The target is a DUF861 domain-containing protein from Rhodospirillales.

Target sequence: MASKKLVRMSKDGPAGKGLKQGGVTTLGKVIAGNPVESAHNYFTDKSGKFMTGVWECQKGTLKLGSYPFDEFCHILAGEVHITDQRGNTEIFKKGDTFSIAKGFKGTWHMPRTVRKFYTIYLDKAA

Starting minibinder sequence: GLEGLTRDEVYTAMLRAFVRESKLQQQLAAIADKPGSPKQKRLDRQYAAAKALFKAAMDKLEQ

Predicted starting complex, target first:
């Protein structure tokens, strides 16, 4: 199917019908909890380098060894506590926005279910 | 798989697996009203395989 040029993004999935459950997240190494993820990617550009969507994940903690994407995040529900290699922790709650750069190392802790809009840039074409 | 690949090639494979996972997720959403169909089962297997490749590539890069 050809990609649409204008795509509405709902926090509740396409037509409000929910997100695809993806099992335990593979976006980092699980070090606590059972962080089952669900998502819907709404748009990917022709090159495969630019993606936008919604992601939800159950509570847990991930170790990020070298985050593979440049990513913009907007928190819709819950919160995330991100700790860098120096031990500094930032907390992002509903309504907060932030970017995480490719190569980031640290932990991504979700004390409760979190939901976010994301935009991801991949620096290599698919 | 990933055997014999340089670290840059493993990284590229990881990104390709992520894009493939995303495309399969969209295809699965398009047929969500037909649970258990042969097409849905095939797409689910392909989706799981893409996620497994992403994880394997990530694990290899962290060695």
């Amino acid at each position: 199917m050809a990609s649409k040029k204008l795509v509405r993004m709902s926090k509740d999935g396409p037509a409000g019908k929910g997100l695809k459950q993806g099992g335990v997240t593979t976006l980092g190494k699980v070090i606590a909890g059972n962080p089952v993820e669900s998502a819907h990617n709404y748009f990917t550009d022709k090159s495969g380098k630019f993606m936008t969507g919604v992601w939800e994940c159950q509570k847990g903690t991930l170790k990020l060894g070298s985050y593979p994407f440049d990513e913009f995040c907007h928190i819709l529900a819950g919160e995330v506590h991100i700790t860098d290699q120096r031990g500094n922790t930032e907390i992002f709650k509903k309504g907060d926005t932030f970017s995480i750069a490719k190569g980031f190392k640290g932990t991504w802790h979700m004390p409760r279910t979190v939901r976010k809009f994301y935009t991801i840039y991949l620096d290599k074409a698919a | 798989g990933l055997e014999g690949l340089t670290r840059d090639e493993v990284y590229t494979a990881m990104l390709r697996a992520f894009v493939r996972e995303s495309k399969l997720q969209q295809q699965l959403a398009a047929i969500a009203d037909k649970p258990g169909s042969p097409k849905q089962k095939r797409l689910d297997r392909q989706y799981a395989a893409a996620k497994a490749l992403f994880k394997a590539a990530m694990d290899k890069l962290e060695q």

All structures and binding changes here are computed predictions, not laboratory measurements.

## Trial 1

Do the binder mutations Ser22Ala and Gln26Asn strengthen or weaken the complex?

They are predicted to do neither, so the starting design remains the reference. On helix 1, Ala22 still rests against the target's Asn41 but lacks serine's hydrogen bond. Asn26 keeps the bond to that residue's backbone and adds one to target His40, which may compensate.

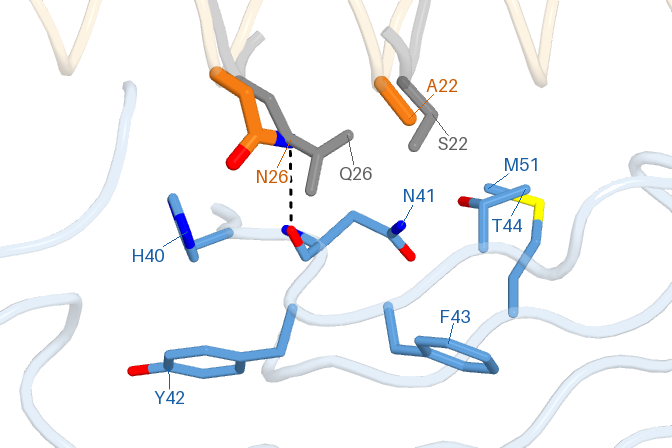
Ser22Ala and Gln26Asn near target His40 and Asn41, with old side chains gray, new ones orange and target residues blue. Throughout, dashed lines are the polar contacts of just the one model drawn; the discussion ignores those that don't recur across predictions.

## Trial 2

Are Gln26Met and Phe54Leu favourable or unfavourable for binding?

Unfavourable, by prediction, and they are dropped. Met26 cannot make glutamine's hydrogen bond to the target's Asn41 backbone. On helix 2, the smaller Leu54 loses target Phe69 and only grazes Thr26 and Leu27. Either mutation could be responsible.

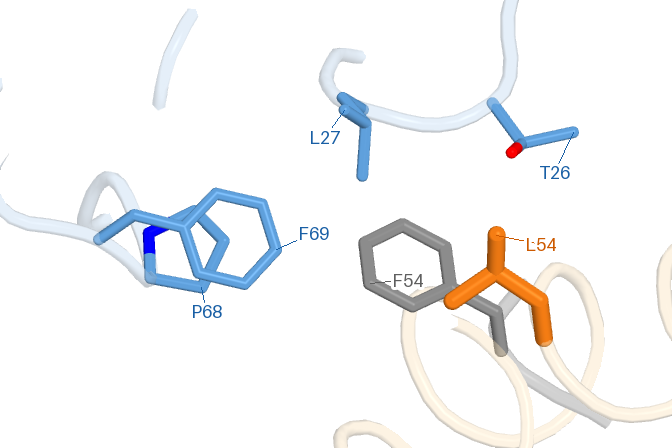
Phe54Leu beside target Thr26, Leu27, Pro68 and Phe69.

## Trial 3

Does Gln26Ala raise, lower or preserve binding?

It preserves predicted binding, and the reference stands. Alanine gives up the bond to the target's Asn41 backbone and just brushes His40, suggesting that glutamine's bond contributes little here.

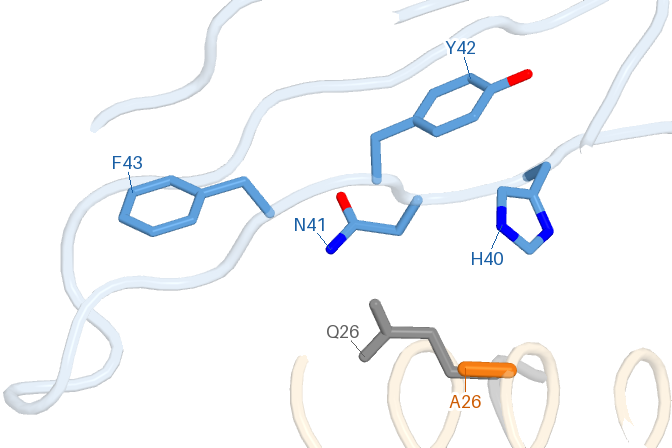
Gln26Ala with target His40, Asn41, Tyr42 and Phe43.

## Trial 4

Could Tyr11Trp and Tyr47Asp boost affinity?

No, predicted binding falls sharply, and both are discarded. In the reference, Tyr11 on helix 1 hydrogen-bonds to the target's Asp123 and Pro68 backbone, while Tyr47 on helix 2 lies against target Lys20 and Gly22. Tryptophan lacks the hydroxyl and aspartate the ring, but the variant cannot be placed reliably, so its contacts are unknown.

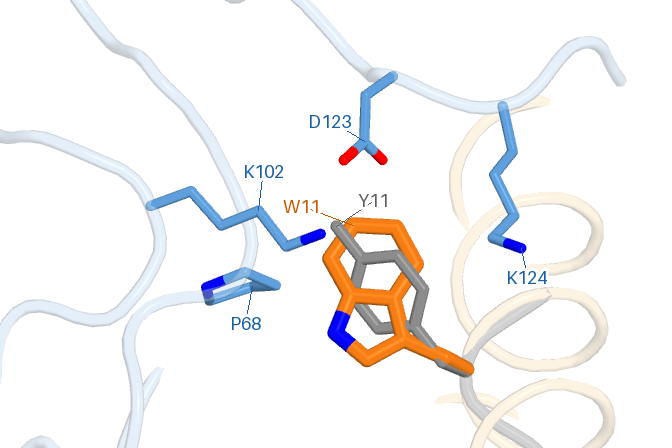
Tyr11Trp laid onto the reference pose, near target Pro68, Lys102, Asp123 and Lys124.

## Trial 5

What is the verdict on Asp44Tyr and Lys55His?

Strongly detrimental in the model, so neither is kept. On helix 2, Tyr44 forfeits aspartate's salt bridge to target Lys20 and finds no lasting partner, while His55 still meets target Thr26. Binder Gln25 also switches its hydrogen bond from the target's Asn41 backbone to that of Lys20. The lost charge pair and this rearrangement may both contribute.

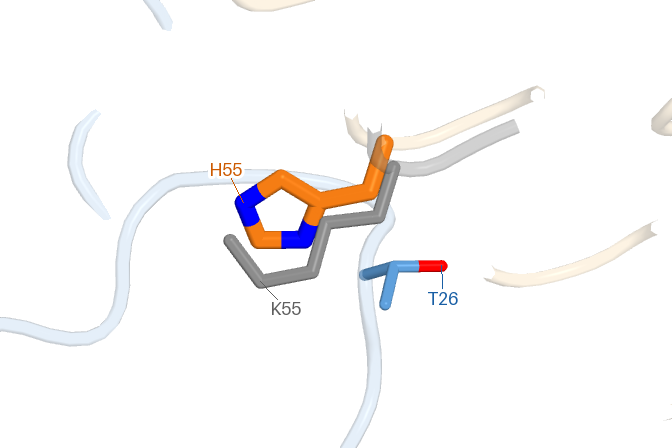
Lys55His beside target Thr26.

## Trial 6

Do Met14Ile and Val19Ile strengthen or weaken the complex?

They weaken the modelled complex and are set aside. On helix 1, Ile14 retains contact with target Pro68, and Ile19 trades target Ala126 for Gly48 and Met51. Binder Tyr11 loses both hydrogen bonds and Leu15 leaves target Phe69, so the cost may lie in disturbed neighbours.

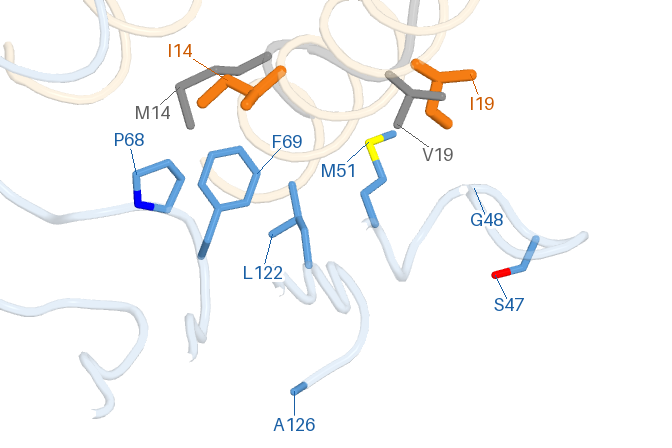
Met14Ile and Val19Ile with target Gly48, Met51, Pro68 and Ala126.

## Trial 7

Are Thr12Phe and Leu15Phe favourable or unfavourable?

They are predicted to be highly unfavourable, and the reference holds. On helix 1, Phe12 loses threonine's contact with target Lys124. Leu15 touches target Phe69, Leu122 and Lys124, whereas Phe15 reaches only Phe69. The binder's Tyr11 hydrogen bonds and Asp8 salt bridge also vanish, suggesting that the added bulk unseats the helix.

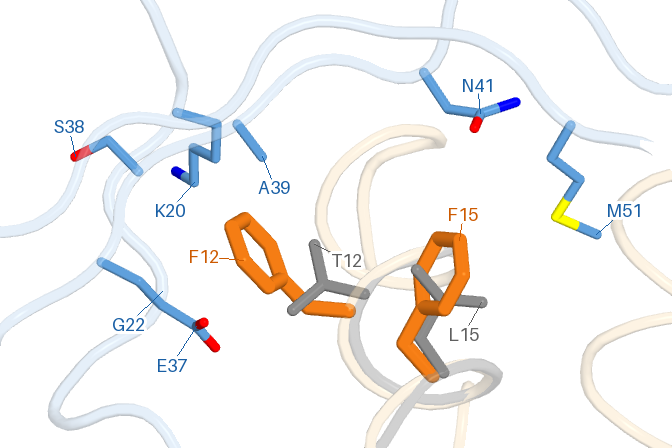
Thr12Phe and Leu15Phe, with the old binder laid onto the new pose, and target residues including Lys20, Glu37, Asn41 and Met51.

## Trial 8

Do Leu15Ala and Tyr47Trp raise, lower or preserve binding?

Computed binding is preserved, and neither is adopted. Ala15 loses target Phe69 and Lys124 but keeps Leu122 and gains Ala125. Trp47 covers target Lys20 and Gly22 as tyrosine does, so another aromatic ring seems acceptable there.

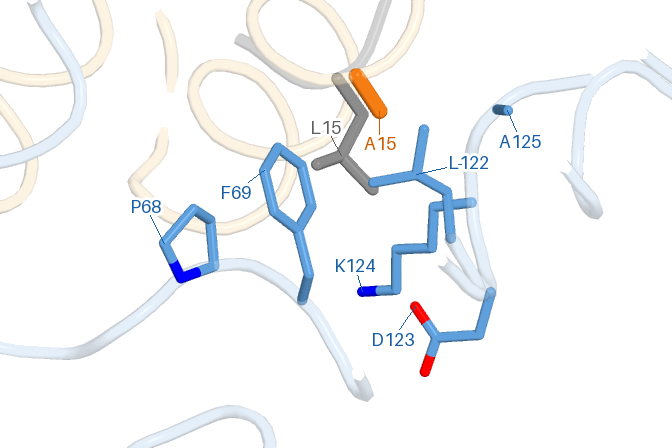
Leu15Ala near target Phe69, Leu122, Lys124 and Ala125.

## Trial 9

Could Asp8Trp and Lys51Trp boost affinity?

No, binding is expected to drop steeply, and the pair is discarded. Bulky neutral rings replace two salt-bridging residues: Asp8 on helix 1, paired with target Lys124, and Lys51 on helix 2, paired with target Glu37. No dependable pose emerges, leaving it unclear whether charge or size matters more.

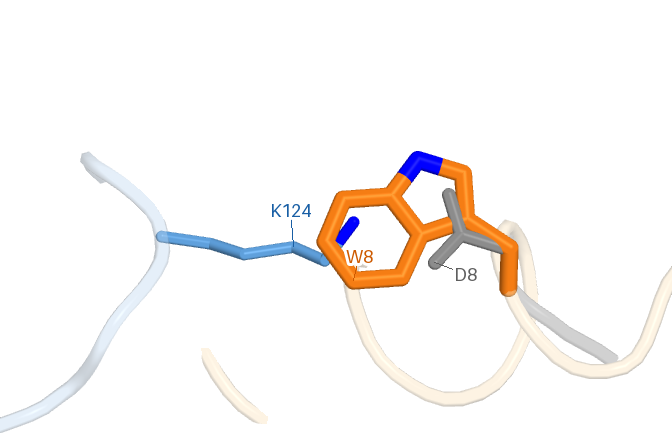
Asp8Trp laid onto the reference pose, beside target Lys124.

## Trial 10

What is the verdict on Phe54Met?

Neutral in the prediction, so phenylalanine stays. Methionine touches target Thr26, Leu27 and Phe69 more lightly than the ring does. A new contact between binder Met14 and target Phe69, and a hydrogen bond from binder Thr12 to target Lys124, may offset this.

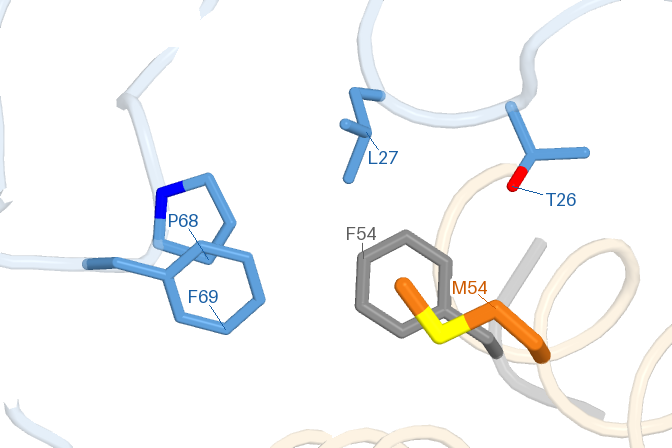
Phe54Met with target Thr26, Leu27, Pro68 and Phe69.

## Trial 11

Do Thr12Val and Asp59Glu strengthen or weaken the complex?

Neither, according to the model, and the reference is unchanged. Valine, similar in shape to threonine, still meets target Lys124, and position 59 on helix 2 has no steady partner either way. Binder Asp8 loses its salt bridge, which therefore looks dispensable.

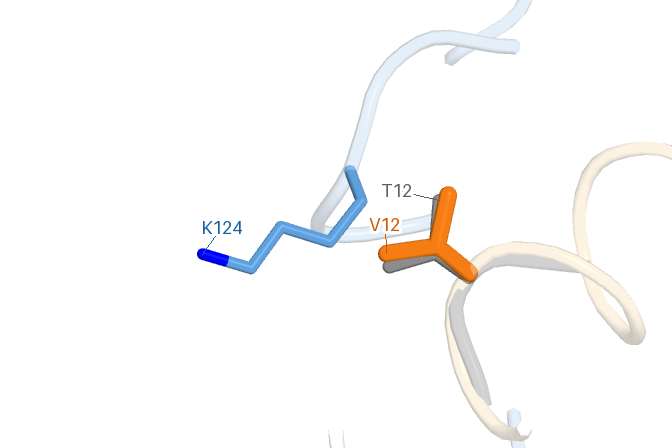
Thr12Val beside target Lys124.

## Trial 12

Are Met14Gln and Gln26Asn favourable or unfavourable?

Favourable for predicted binding, and this variant becomes the reference. Gln14 keeps methionine's contact with target Pro68. The shorter Asn26 retains the bond to the target's Asn41 backbone and now packs against and hydrogen-bonds to His40. Binder Phe18 and Ala29 gain contacts, while Ser22 and Gln25 lose some. Gln26Asn looks neutral alongside Ser22Ala, so neither mutation can take sole credit.

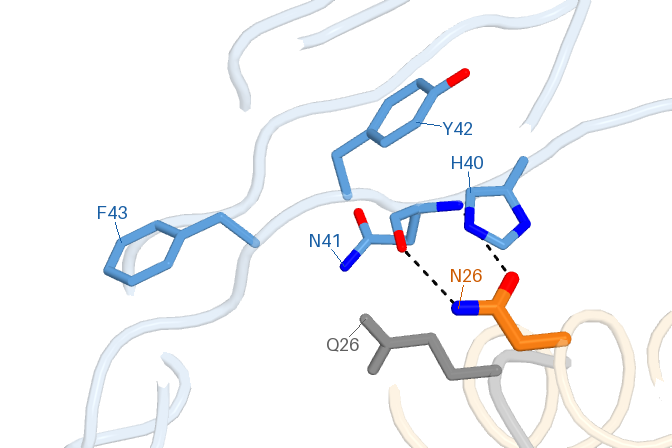
Gln26Asn with target His40, Asn41, Tyr42 and Phe43.

## Trial 13

Do Phe54Leu and Met58Glu raise, lower or preserve binding?

They lower computed binding and are not kept. Leu54 holds target Thr26 but loses Leu27, Pro68 and Phe69. Glu58, a turn further along helix 2, still touches target Gly28, while binder Glu62 loses its bond to the target's Gly65 backbone. Reduced hydrophobic packing is a plausible cause, though the new charge may contribute.

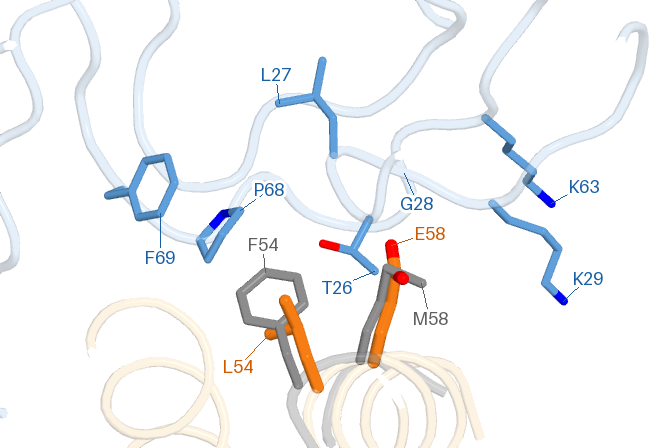
Phe54Leu and Met58Glu near target Thr26, Leu27, Gly28, Pro68 and Phe69.

## Trial 14

Could Glu21Phe boost affinity?

No, predicted binding stays level, and the reference remains. This helix 1 mutation removes a negative charge near target Glu37, but the ring only skims that residue and Thr26. The apparent repulsion may cost little to begin with.

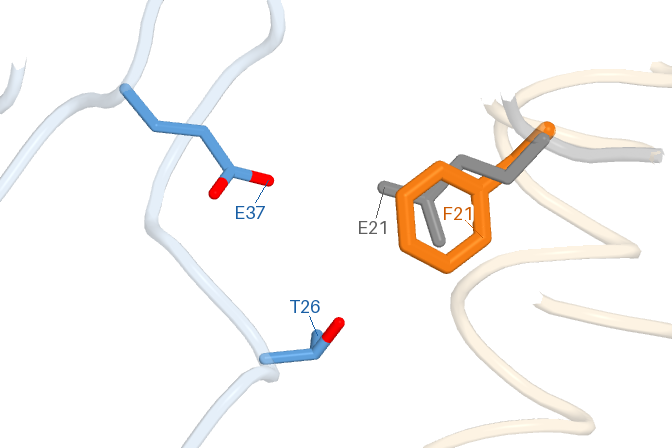
Glu21Phe beside target Thr26 and Glu37.

## Trial 15

What is the verdict on Tyr11Ala and Phe18Val?

Severely detrimental to modelled binding, so both rings stay. Ala11 loses tyrosine's hydrogen bonds and all its packing. Further along helix 1, Val18 keeps target Phe69 and gains Leu122 but no longer reaches Leu27, Met51 or Ile120. At least one ring probably anchors the helix.

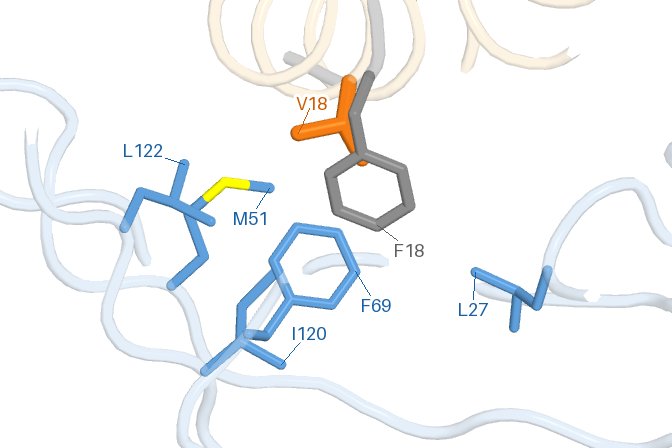
Phe18Val among target Leu27, Met51, Phe69, Ile120 and Leu122.

## Trial 16

Do Asn26Ala and Met58Leu strengthen or weaken the complex?

They are predicted to weaken it and are dropped. Ala26 loses the hydrogen bonds to target His40 and Asn41. Leu58 exchanges packing against target Gly28 for glancing contacts from Thr26 to Lys29. Since alanine replaces glutamine harmlessly in trial 3, the cost may reflect asparagine's extra bond, the leucine, or both.

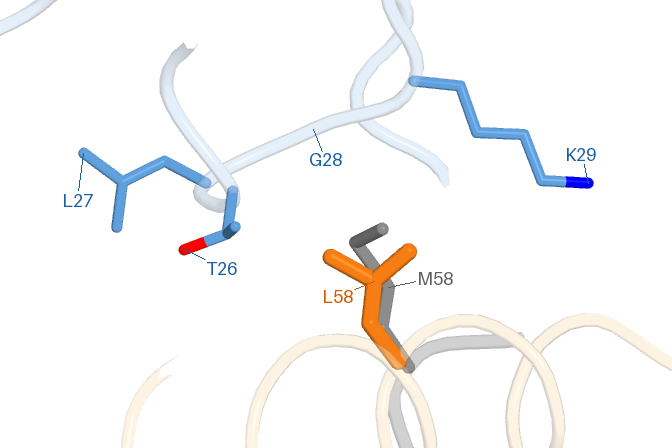
Met58Leu along target Thr26, Leu27, Gly28 and Lys29.

## Trial 17

Is Met58Arg favourable or unfavourable?

Favourable in the prediction, and it joins the reference. Arginine keeps the contact with target Gly28 and adds hydrogen bonds to the backbone of Thr26 and Gly28. Its long side chain ends in donors suited to a loop's exposed carbonyls, which probably explains the gain, as methionine, leucine and glutamate offer none.

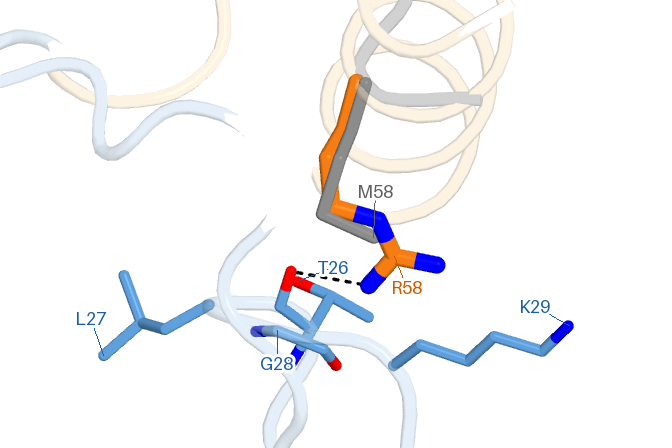
Met58Arg along target Thr26, Leu27, Gly28 and Lys29.

## Which design ranks highest?

The best design carries Met14Gln, Gln26Asn and Met58Arg. Its predicted binding is far better than that of the start, and its interface is modelled with confidence.

Final sequence: GLEGLTRDEVYTAQLRAFVRESKLQNQLAAIADKPGSPKQKRLDRQYAAAKALFKAARDKLEQ

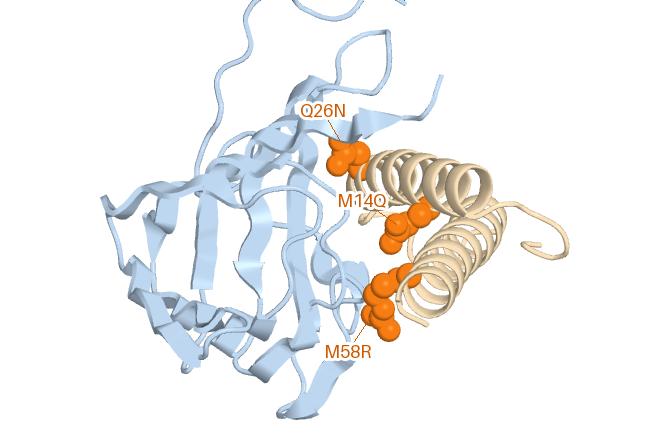
The final complex, with the target pale blue, the binder pale orange, and the Met14Gln, Gln26Asn and Met58Arg side chains as orange spheres.

## What does this target want from a binder?

The predictions favour an aromatic core, with binder Tyr11 against target Pro68 and Lys102, Phe18 against target Met51, Phe69 and Ile120, and Phe54 across target Thr26, Leu27, Pro68 and Phe69. Binder Leu15 and Tyr47 extend this surface. Methionine is tolerated at 54, as is alanine at 15 together with tryptophan at 47.

Around that core, they favour polar side chains: Arg58 bonding to the backbone of the target's Thr26 loop, and Asn26 engaging target His40 and Asn41, combined with Gln14 beside target Pro68. Binder Lys51 keeps its salt bridge to target Glu37.

They disfavour shrinking binder positions 11 and 18 together, placing phenylalanines at 12 and 15, and swapping salt-bridging residues for bulky rings. Variants with leucine at 54, isoleucines at 14 and 19, or tryptophan at 11 with aspartate at 47 also rank lower. All these warnings come from paired mutations, so each residue's share remains uncertain.